The target was a bacterial cupin domain-containing protein. Its binding site consisted of short stretches of strand and the loops beside them, several of which carried acidic side chains.

Target sequence: MAARSTAPSPTTPAAPATAKLDTIEPRACSCGQTRRAFVDVEPGTASVHLLDVDAATSHYHRKATEIYVVLEGEGRVELDGVAYPAGPLSAFLIPPGTRHRAIGELRALVVAIPAADDEDEYFDA

Starting nanobody (VHH): QVQLQESGGGLVQAGGSLRLSCAASGHTDSVIAMGWFRQAPGKEREFVGAIMVGGRSTSYADSVKDRFTISRDNAKNTVYLEMNNLKPEDTAVYYCAAIGPGGGRLSSEDDYDYWGQGTQVTVSS

Computed backbone of the complex, before any changes:
Amino acid sequence: MAARSTAPSPTTPAAPATAKLDTIEPRACSCGQTRRAFVDVEPGTASVHLLDVDAATSHYHRKATEIYVVLEGEGRVELDGVAYPAGPLSAFLIPPGTRHRAIGELRALVVAIPAADDEDEYFDA
Amino acid sequence: QVQLQESGGGLVQAGGSLRLSCAASGHTDSVIAMGWFRQAPGKEREFVGAIMVGGRSTSYADSVKDRFTISRDNAKNTVYLEMNNLKPEDTAVYYCAAIGPGGGRLSSEDDYDYWGQGTQVTVSS
Repeated sequence: MAARSTAPSPTTPAAPATAKLDTIEPRACSCGQTRRAFVDVEPGTASVHLLDVDAATSHYHRKATEIYVVLEGEGRVELDGVAYPAGPLSAFLIPPGTRHRAIGELRALVVAIPAADDEDEYFDA
Repeated sequence: QVQLQESGGGLVQAGGSLRLSCAASGHTDSVIAMGWFRQAPGKEREFVGAIMVGGRSTSYADSVKDRFTISRDNAKNTVYLEMNNLKPEDTAVYYCAAIGPGGGRLSSEDDYDYWGQGTQVTVSS
């Protein structure tokens, strides 16, 4: 039974959750302003963020992997000091430790794995 | 960690203009946003406006919208509050504040981690 192999673990019941990101109040973060869903949903598998880019400096995470998918705009994403073109449907996998920032008037979807933790954000001195 | 120093306060007649400055020093790379709050005698401290350190996103309290402008120096360590068409009800101590790595809402004073000492603005009728 294929459905059984994809079911949540019986030791940590999970429920489905939904969100409409553009109705969430924006929050300033190092990368711009974000509208954050699933940050407090057990077991913290992932969070999803609608990001309006407005970053001044590069940052990194020690726990989270982030996936950026650009939805609108043209610009660049810098990863460990290397600039890559970014436009609609560009995607970036950003593992822990990778210094990153997005540059330009971009709107992106960001998935954090595990779910974002406000204390998991670091800057080079 | 981050020190903020306001300047430019003073006495001005109603209808006049004044420019406040806020210089940031210390570990400024971790600053996500900078803003202005004010506290009139006998009142709660209230949000005036804020700017993301990327320099493009601003937010203003309704009472000052269209009269006050927040901008950032290209050096990125100084934020300005240009106040035009000043009214006696704008009389207050104006505080510069900054949001650190944890992020937060631009209009919520509880989300600001660093505060200046304040500068007095007095608008006479």

Residues are numbered sequentially along each chain and belong to the binder unless marked as the target's. Initially, I32 of CDR1 rested on target A28 and C29, CDR2 gathered around target D54, and CDR3 ran alongside target E25 to A28. All structures and changes in binding were computed, not measured. Each variant was built on, and compared with, the best design so far, called the working design.

The first variant combined H27I and G104D. H27 had no consistent target contact, whereas G104 formed a backbone-to-backbone hydrogen bond with target A28. The pair was predicted to destabilize the complex strongly. No reliable pose emerged, and neither substitution could be singled out.

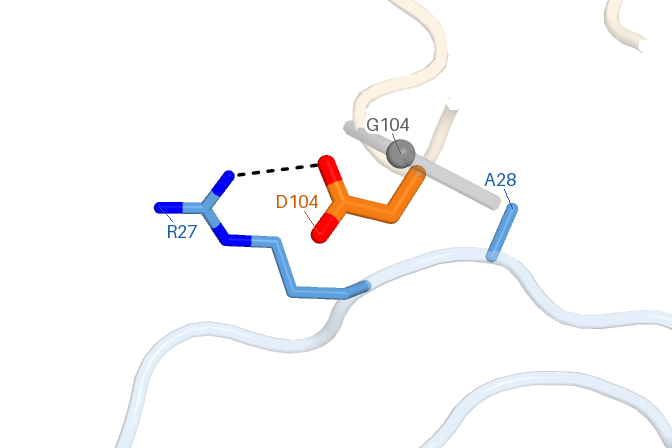
G104D beside target R27 and A28, with the old residue in gray, the new side chain in orange and target residues in blue. Only one of the repeated predictions is pictured each time, with dashes for its possible hydrogen bonds; only those that persist from model to model count as bonds in the text.

S30D and G54F replaced a serine without steady contacts and a glycine that grazed target D54 and A56. Together they were predicted to destabilize the complex, and the pose was uncertain. The phenyl ring may have crowded CDR2.

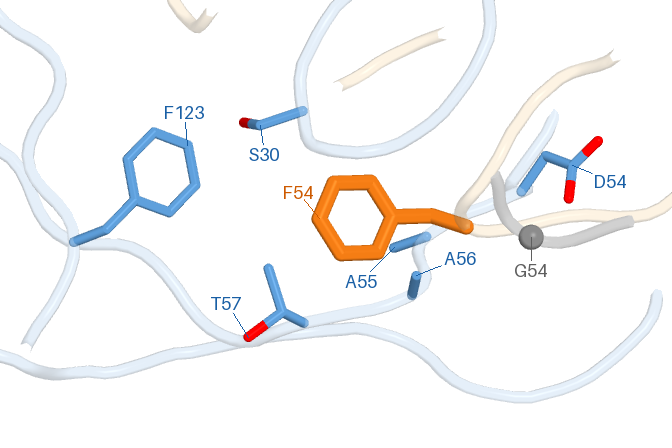
G54F laid onto the working design's pose, near target D54, A55 and A56.

G54A came with G103P, at a CDR3 glycine lightly touching target R27 and A28. Strong destabilization was predicted, with no dependable pose. Both substitutions restrict the backbone, so either loop might have lost a conformation available to glycine.

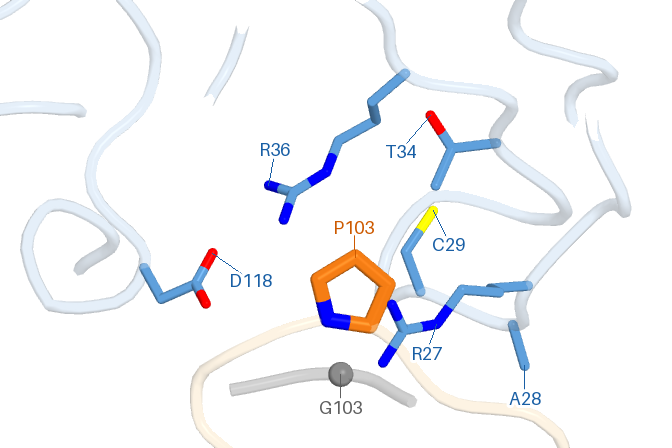
G103P near target R27, A28 and R36.

G103F alone changed the same glycine beside target R27 and A28. It was predicted to destabilize the complex greatly, and the binder could not be placed reliably. Despite its faint contacts, G103 apparently mattered, perhaps for its small size or flexibility.

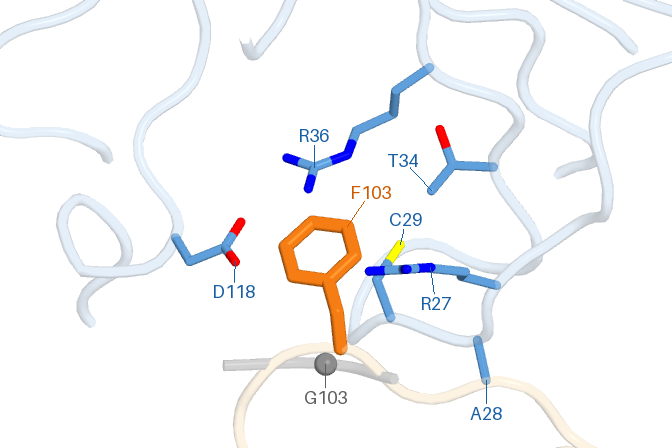
G103F near target R27, A28 and R36.

M52L and G55E altered CDR2, where M52 lay against target A28, G32, Q33 and D54, and the G55 backbone hydrogen-bonded to target D54. The prediction was a strongly destabilized complex without a clear pose. Branched leucine may have fitted poorly, or glutamate may have been repelled by target D54.

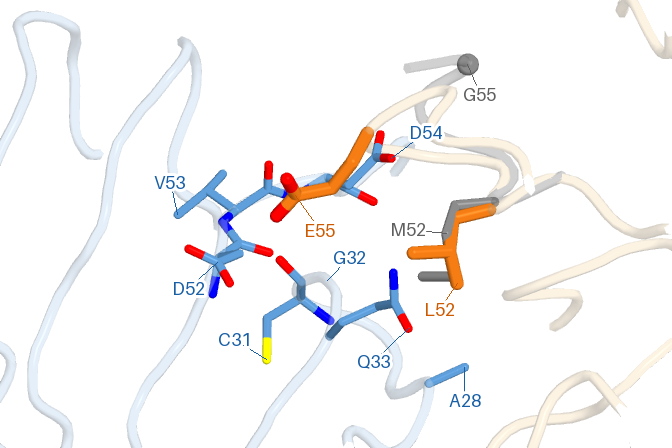
M52L and G55E laid onto the working design's pose, near target A28, G32, Q33 and D54.

S30E, at the serine lacking a steady partner, accompanied G55N, at the glycine bonded to target D54. This variant was predicted to destabilize the complex. Its pose was unresolved, so contacts offered no explanation.

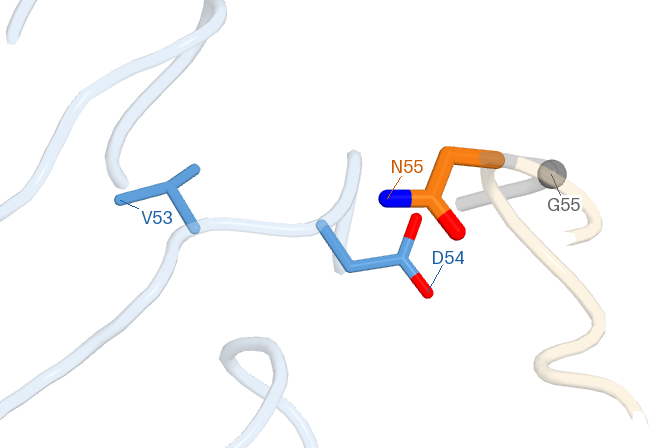
G55N beside target V53 and D54.

R56L and R105Y replaced two arginines. R56 had hydrogen-bonded to the backbone of target V53 and G104, bonded through its own backbone to target D54, and touched target E105; R105 had rested against target E25. The pair was predicted to stabilize the complex and entered the working design. L56 kept the backbone bond and packed against target D54 and E105, while Y105 covered target E25, P26 and R27. Closer packing by leucine and the flat aromatic ring may have outweighed the loss of positive charge near acidic residues, although their contributions were not separated.

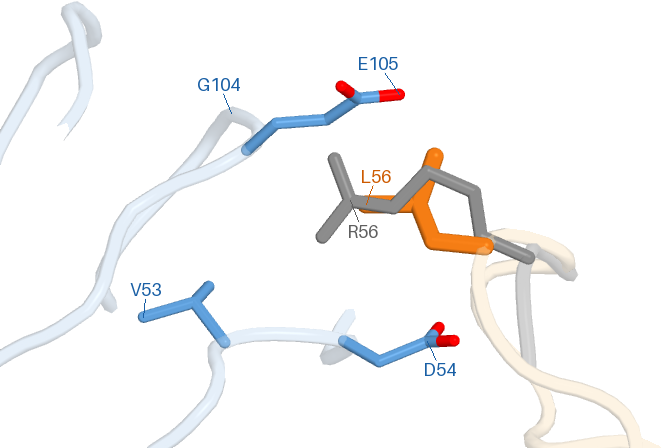
R56L among target V53, D54, G104 and E105.

M52R exchanged the methionine nestled against target A28, G32, Q33 and D54. Strong destabilization of the complex was predicted, and no credible pose was found. Even with an aspartate nearby, this spot seemed to suit a slender, uncharged side chain.

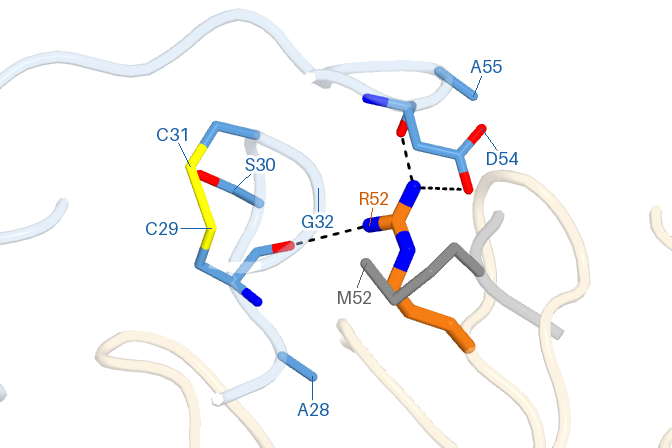
M52R near target A28, G32 and D54.

G104R and S107D changed the glycine paired with target A28 and a serine that brushed target E25. They were predicted to destabilize the complex severely, and the binder adopted a different pose. R104 bonded to the backbones of target S30 and D118 and touched target E121, while D107 formed a salt bridge with target R27. These contacts apparently did not compensate for the original arrangement.

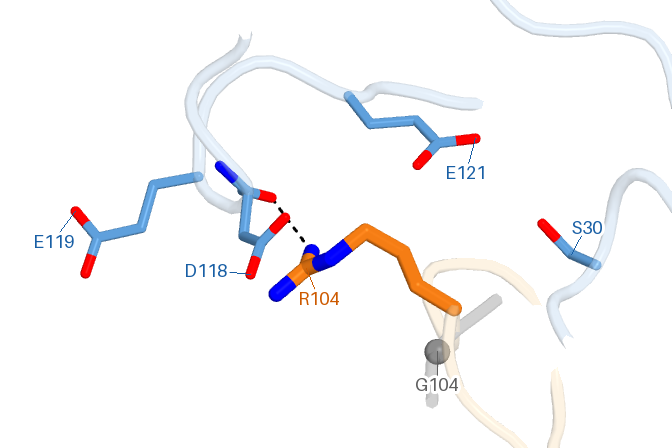
G104R near target S30, D118 and E121, with the earlier binder laid onto the new pose.

L56H and G104I affected residues whose backbones bonded to target D54 and A28, respectively. The complex was predicted to be much less stable, with no well-defined pose. Branching close to the main chain at position 104 may have hindered backbone pairing, though histidine could also have contributed.

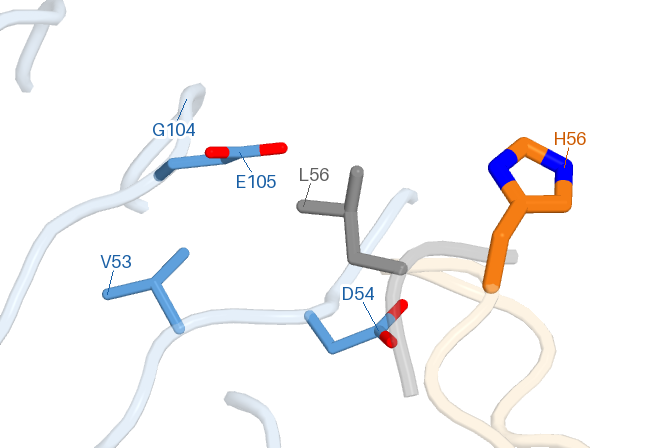
L56H laid onto the working design's pose, beside target D54 and E105.

L56I and Y105W were conservative changes to the leucine on target D54 and E105 and the tyrosine on target E25 to R27. They were predicted to destabilize the complex. I56 retained leucine's contacts; W105 gained a hydrogen bond to the target E25 backbone but no longer covered target P26. S57 also traded a hydrogen bond with target Q33 for one with target D54. Losing the ring contact with proline was one possible cause.

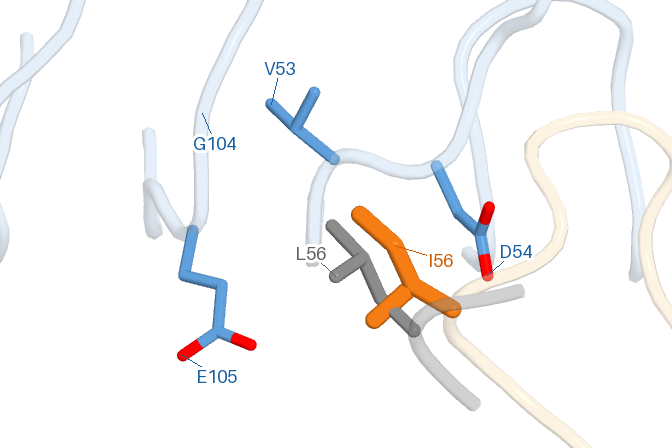
L56I beside target D54 and E105.

G102F added a ring where the backbone hydrogen-bonded to target R27. The substitution was predicted to destabilize the complex. That bond survived, while S57 lost its bond to target Q33; local contacts did not explain the result.

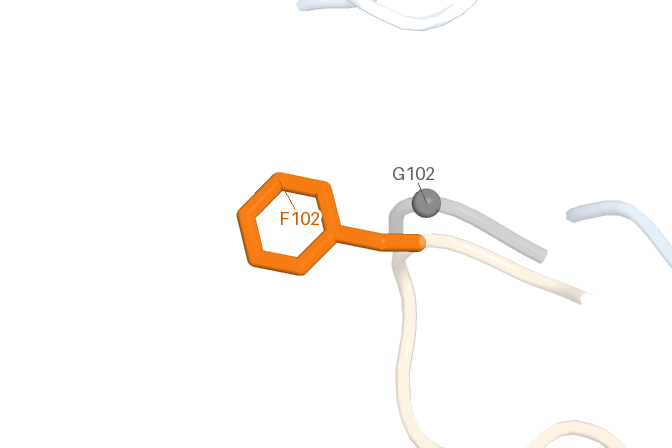
G102F, with no target residue close enough to be drawn.

G104K, by itself, replaced the glycine bonded to the target A28 backbone. A large destabilization was predicted. The bond persisted, but the G102 backbone switched from target R27 to target E121. Together with the earlier substitutions at 104, this suggested that a side chain here disturbed the seating of CDR3.

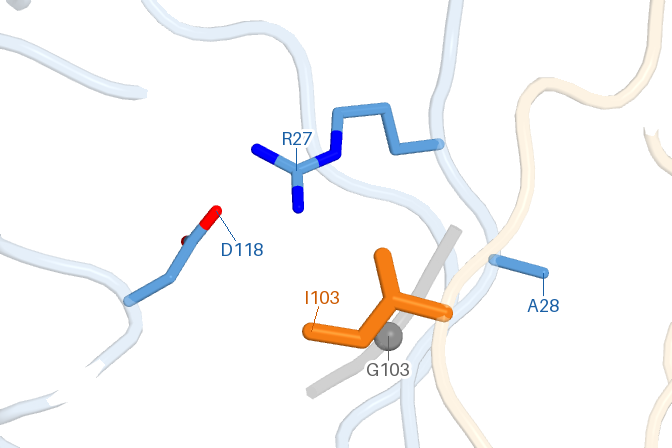

G103I near target R27, A28 and D118.Immediately before G104K, and on the same working design, G103I and S107H had been tried together. G103 had only skimmed target R27 and A28, and S107 target E25. The pair was predicted to destabilize the complex strongly and gave no reliable pose. This fitted a preference for glycine at 103, although histidine's effect was not isolated, as lysine's was in the G104K variant that followed.



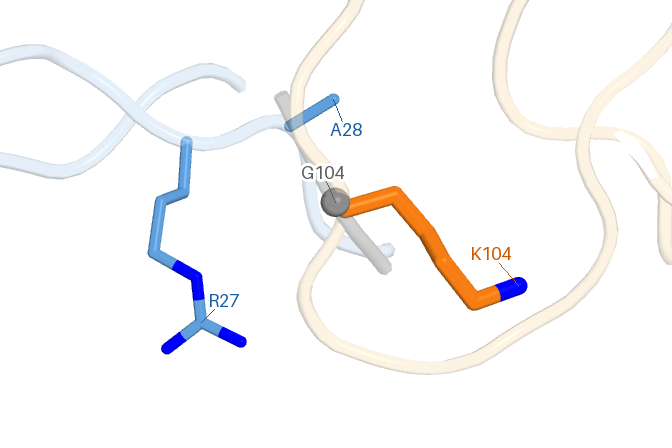
G104K beside target R27 and A28.

Next came G54L and S107T. In the working design, the G54 backbone hydrogen-bonded to target D54, and S107 scarcely reached target E25. The variant was predicted to destabilize the complex. L54 touched target A55 and T107 bonded to target E25, but positions 54 and 56 lost their backbone bonds to target D54, and L56 lost its packing. Added bulk at 54 may have displaced CDR2.

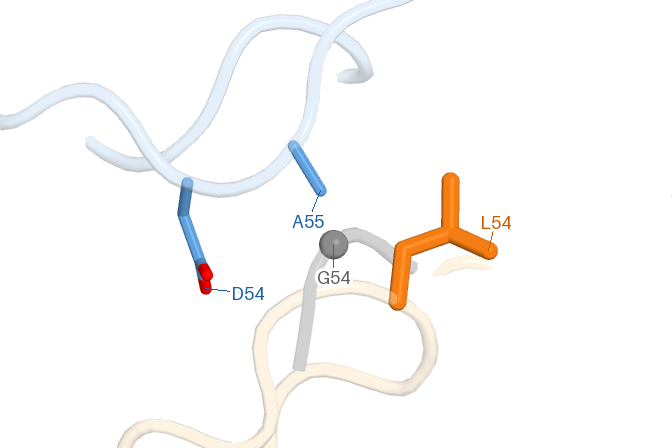
G54L beside target D54 and A55.

L106Y changed a leucine resting on target A28. It was predicted to stabilize the complex and was carried forward. Y106 kept that contact, extended to target P26 and Q33, and hydrogen-bonded to the latter. S57 gained packing on target Q33 and S107 a bond to target E25, while I32, M52 and G55 lost contacts with target S30, Q33 and D54, respectively. A broad ring with a polar tip probably suited this partly polar surface.

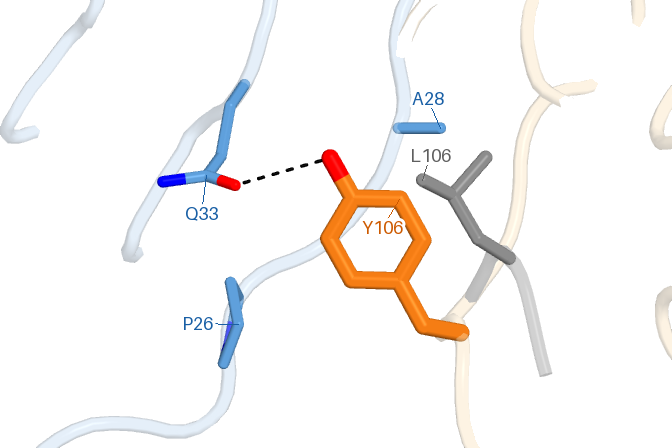
L106Y among target P26, A28 and Q33.

A33P replaced a CDR1 alanine in marginal contact with target A28. It was predicted to destabilize the complex strongly. P33 packed against target A28 and some contacts formed elsewhere, but M52, L56 and S57 lost packing on target G32, E105 and Q33, respectively. Proline's rigid backbone may have shifted the neighboring CDR2.

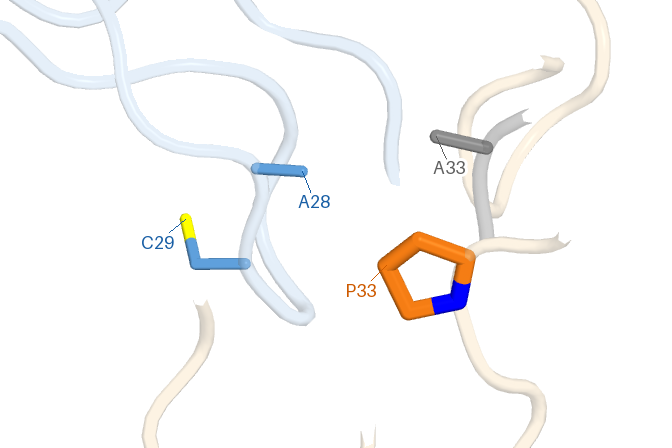
A33P beside target A28 and C29.

G103D and Y105D replaced the glycine bordering target R27 and A28 and the tyrosine spanning target E25 to R27. The complex was predicted to be greatly destabilized, with its pose undetermined. Loss of the glycine, loss of the ring or repulsion from target E25 could each have contributed.

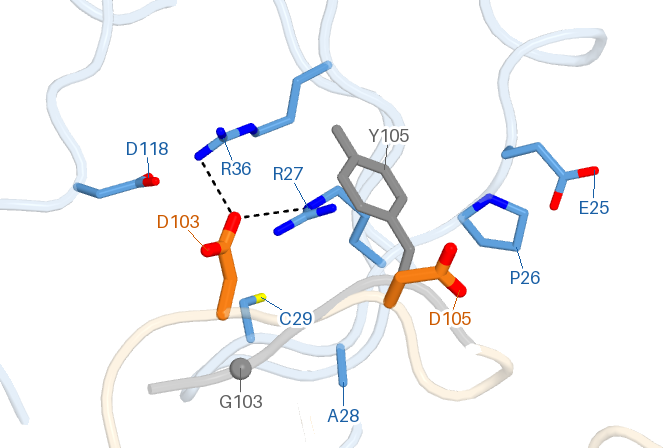
G103D and Y105D near target E25, P26, R27 and A28.

The best design overall carried R56L, R105Y and L106Y. It was predicted to form a far more stable complex than the starting nanobody, with moderate confidence in the modelled interface.

Final sequence: QVQLQESGGGLVQAGGSLRLSCAASGHTDSVIAMGWFRQAPGKEREFVGAIMVGGLSTSYADSVKDRFTISRDNAKNTVYLEMNNLKPEDTAVYYCAAIGPGGGYYSSEDDYDYWGQGTQVTVSS

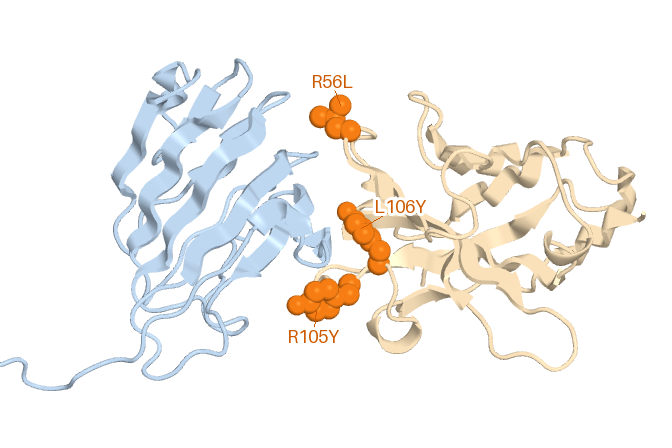
The final complex, with the target pale blue, the binder pale orange and the substituted side chains as orange spheres.

For this target, the predictions favored close backbone contact: G54, L56 and S57 bonded to target D54, G102 to target R27, and G104 to target A28. Around these bonds they favored uncharged packing, with I32 and M52 on target A28, leucine at 56 together with tyrosine at 105, and tyrosine at 106 reaching target Q33. They disfavored replacing the glycines at 102 to 104, arginine at 52 and proline at 33. Variants replacing G54 or G55 also fared worse, though always alongside another substitution, and no variant that introduced a charged side chain was predicted to stabilize the complex.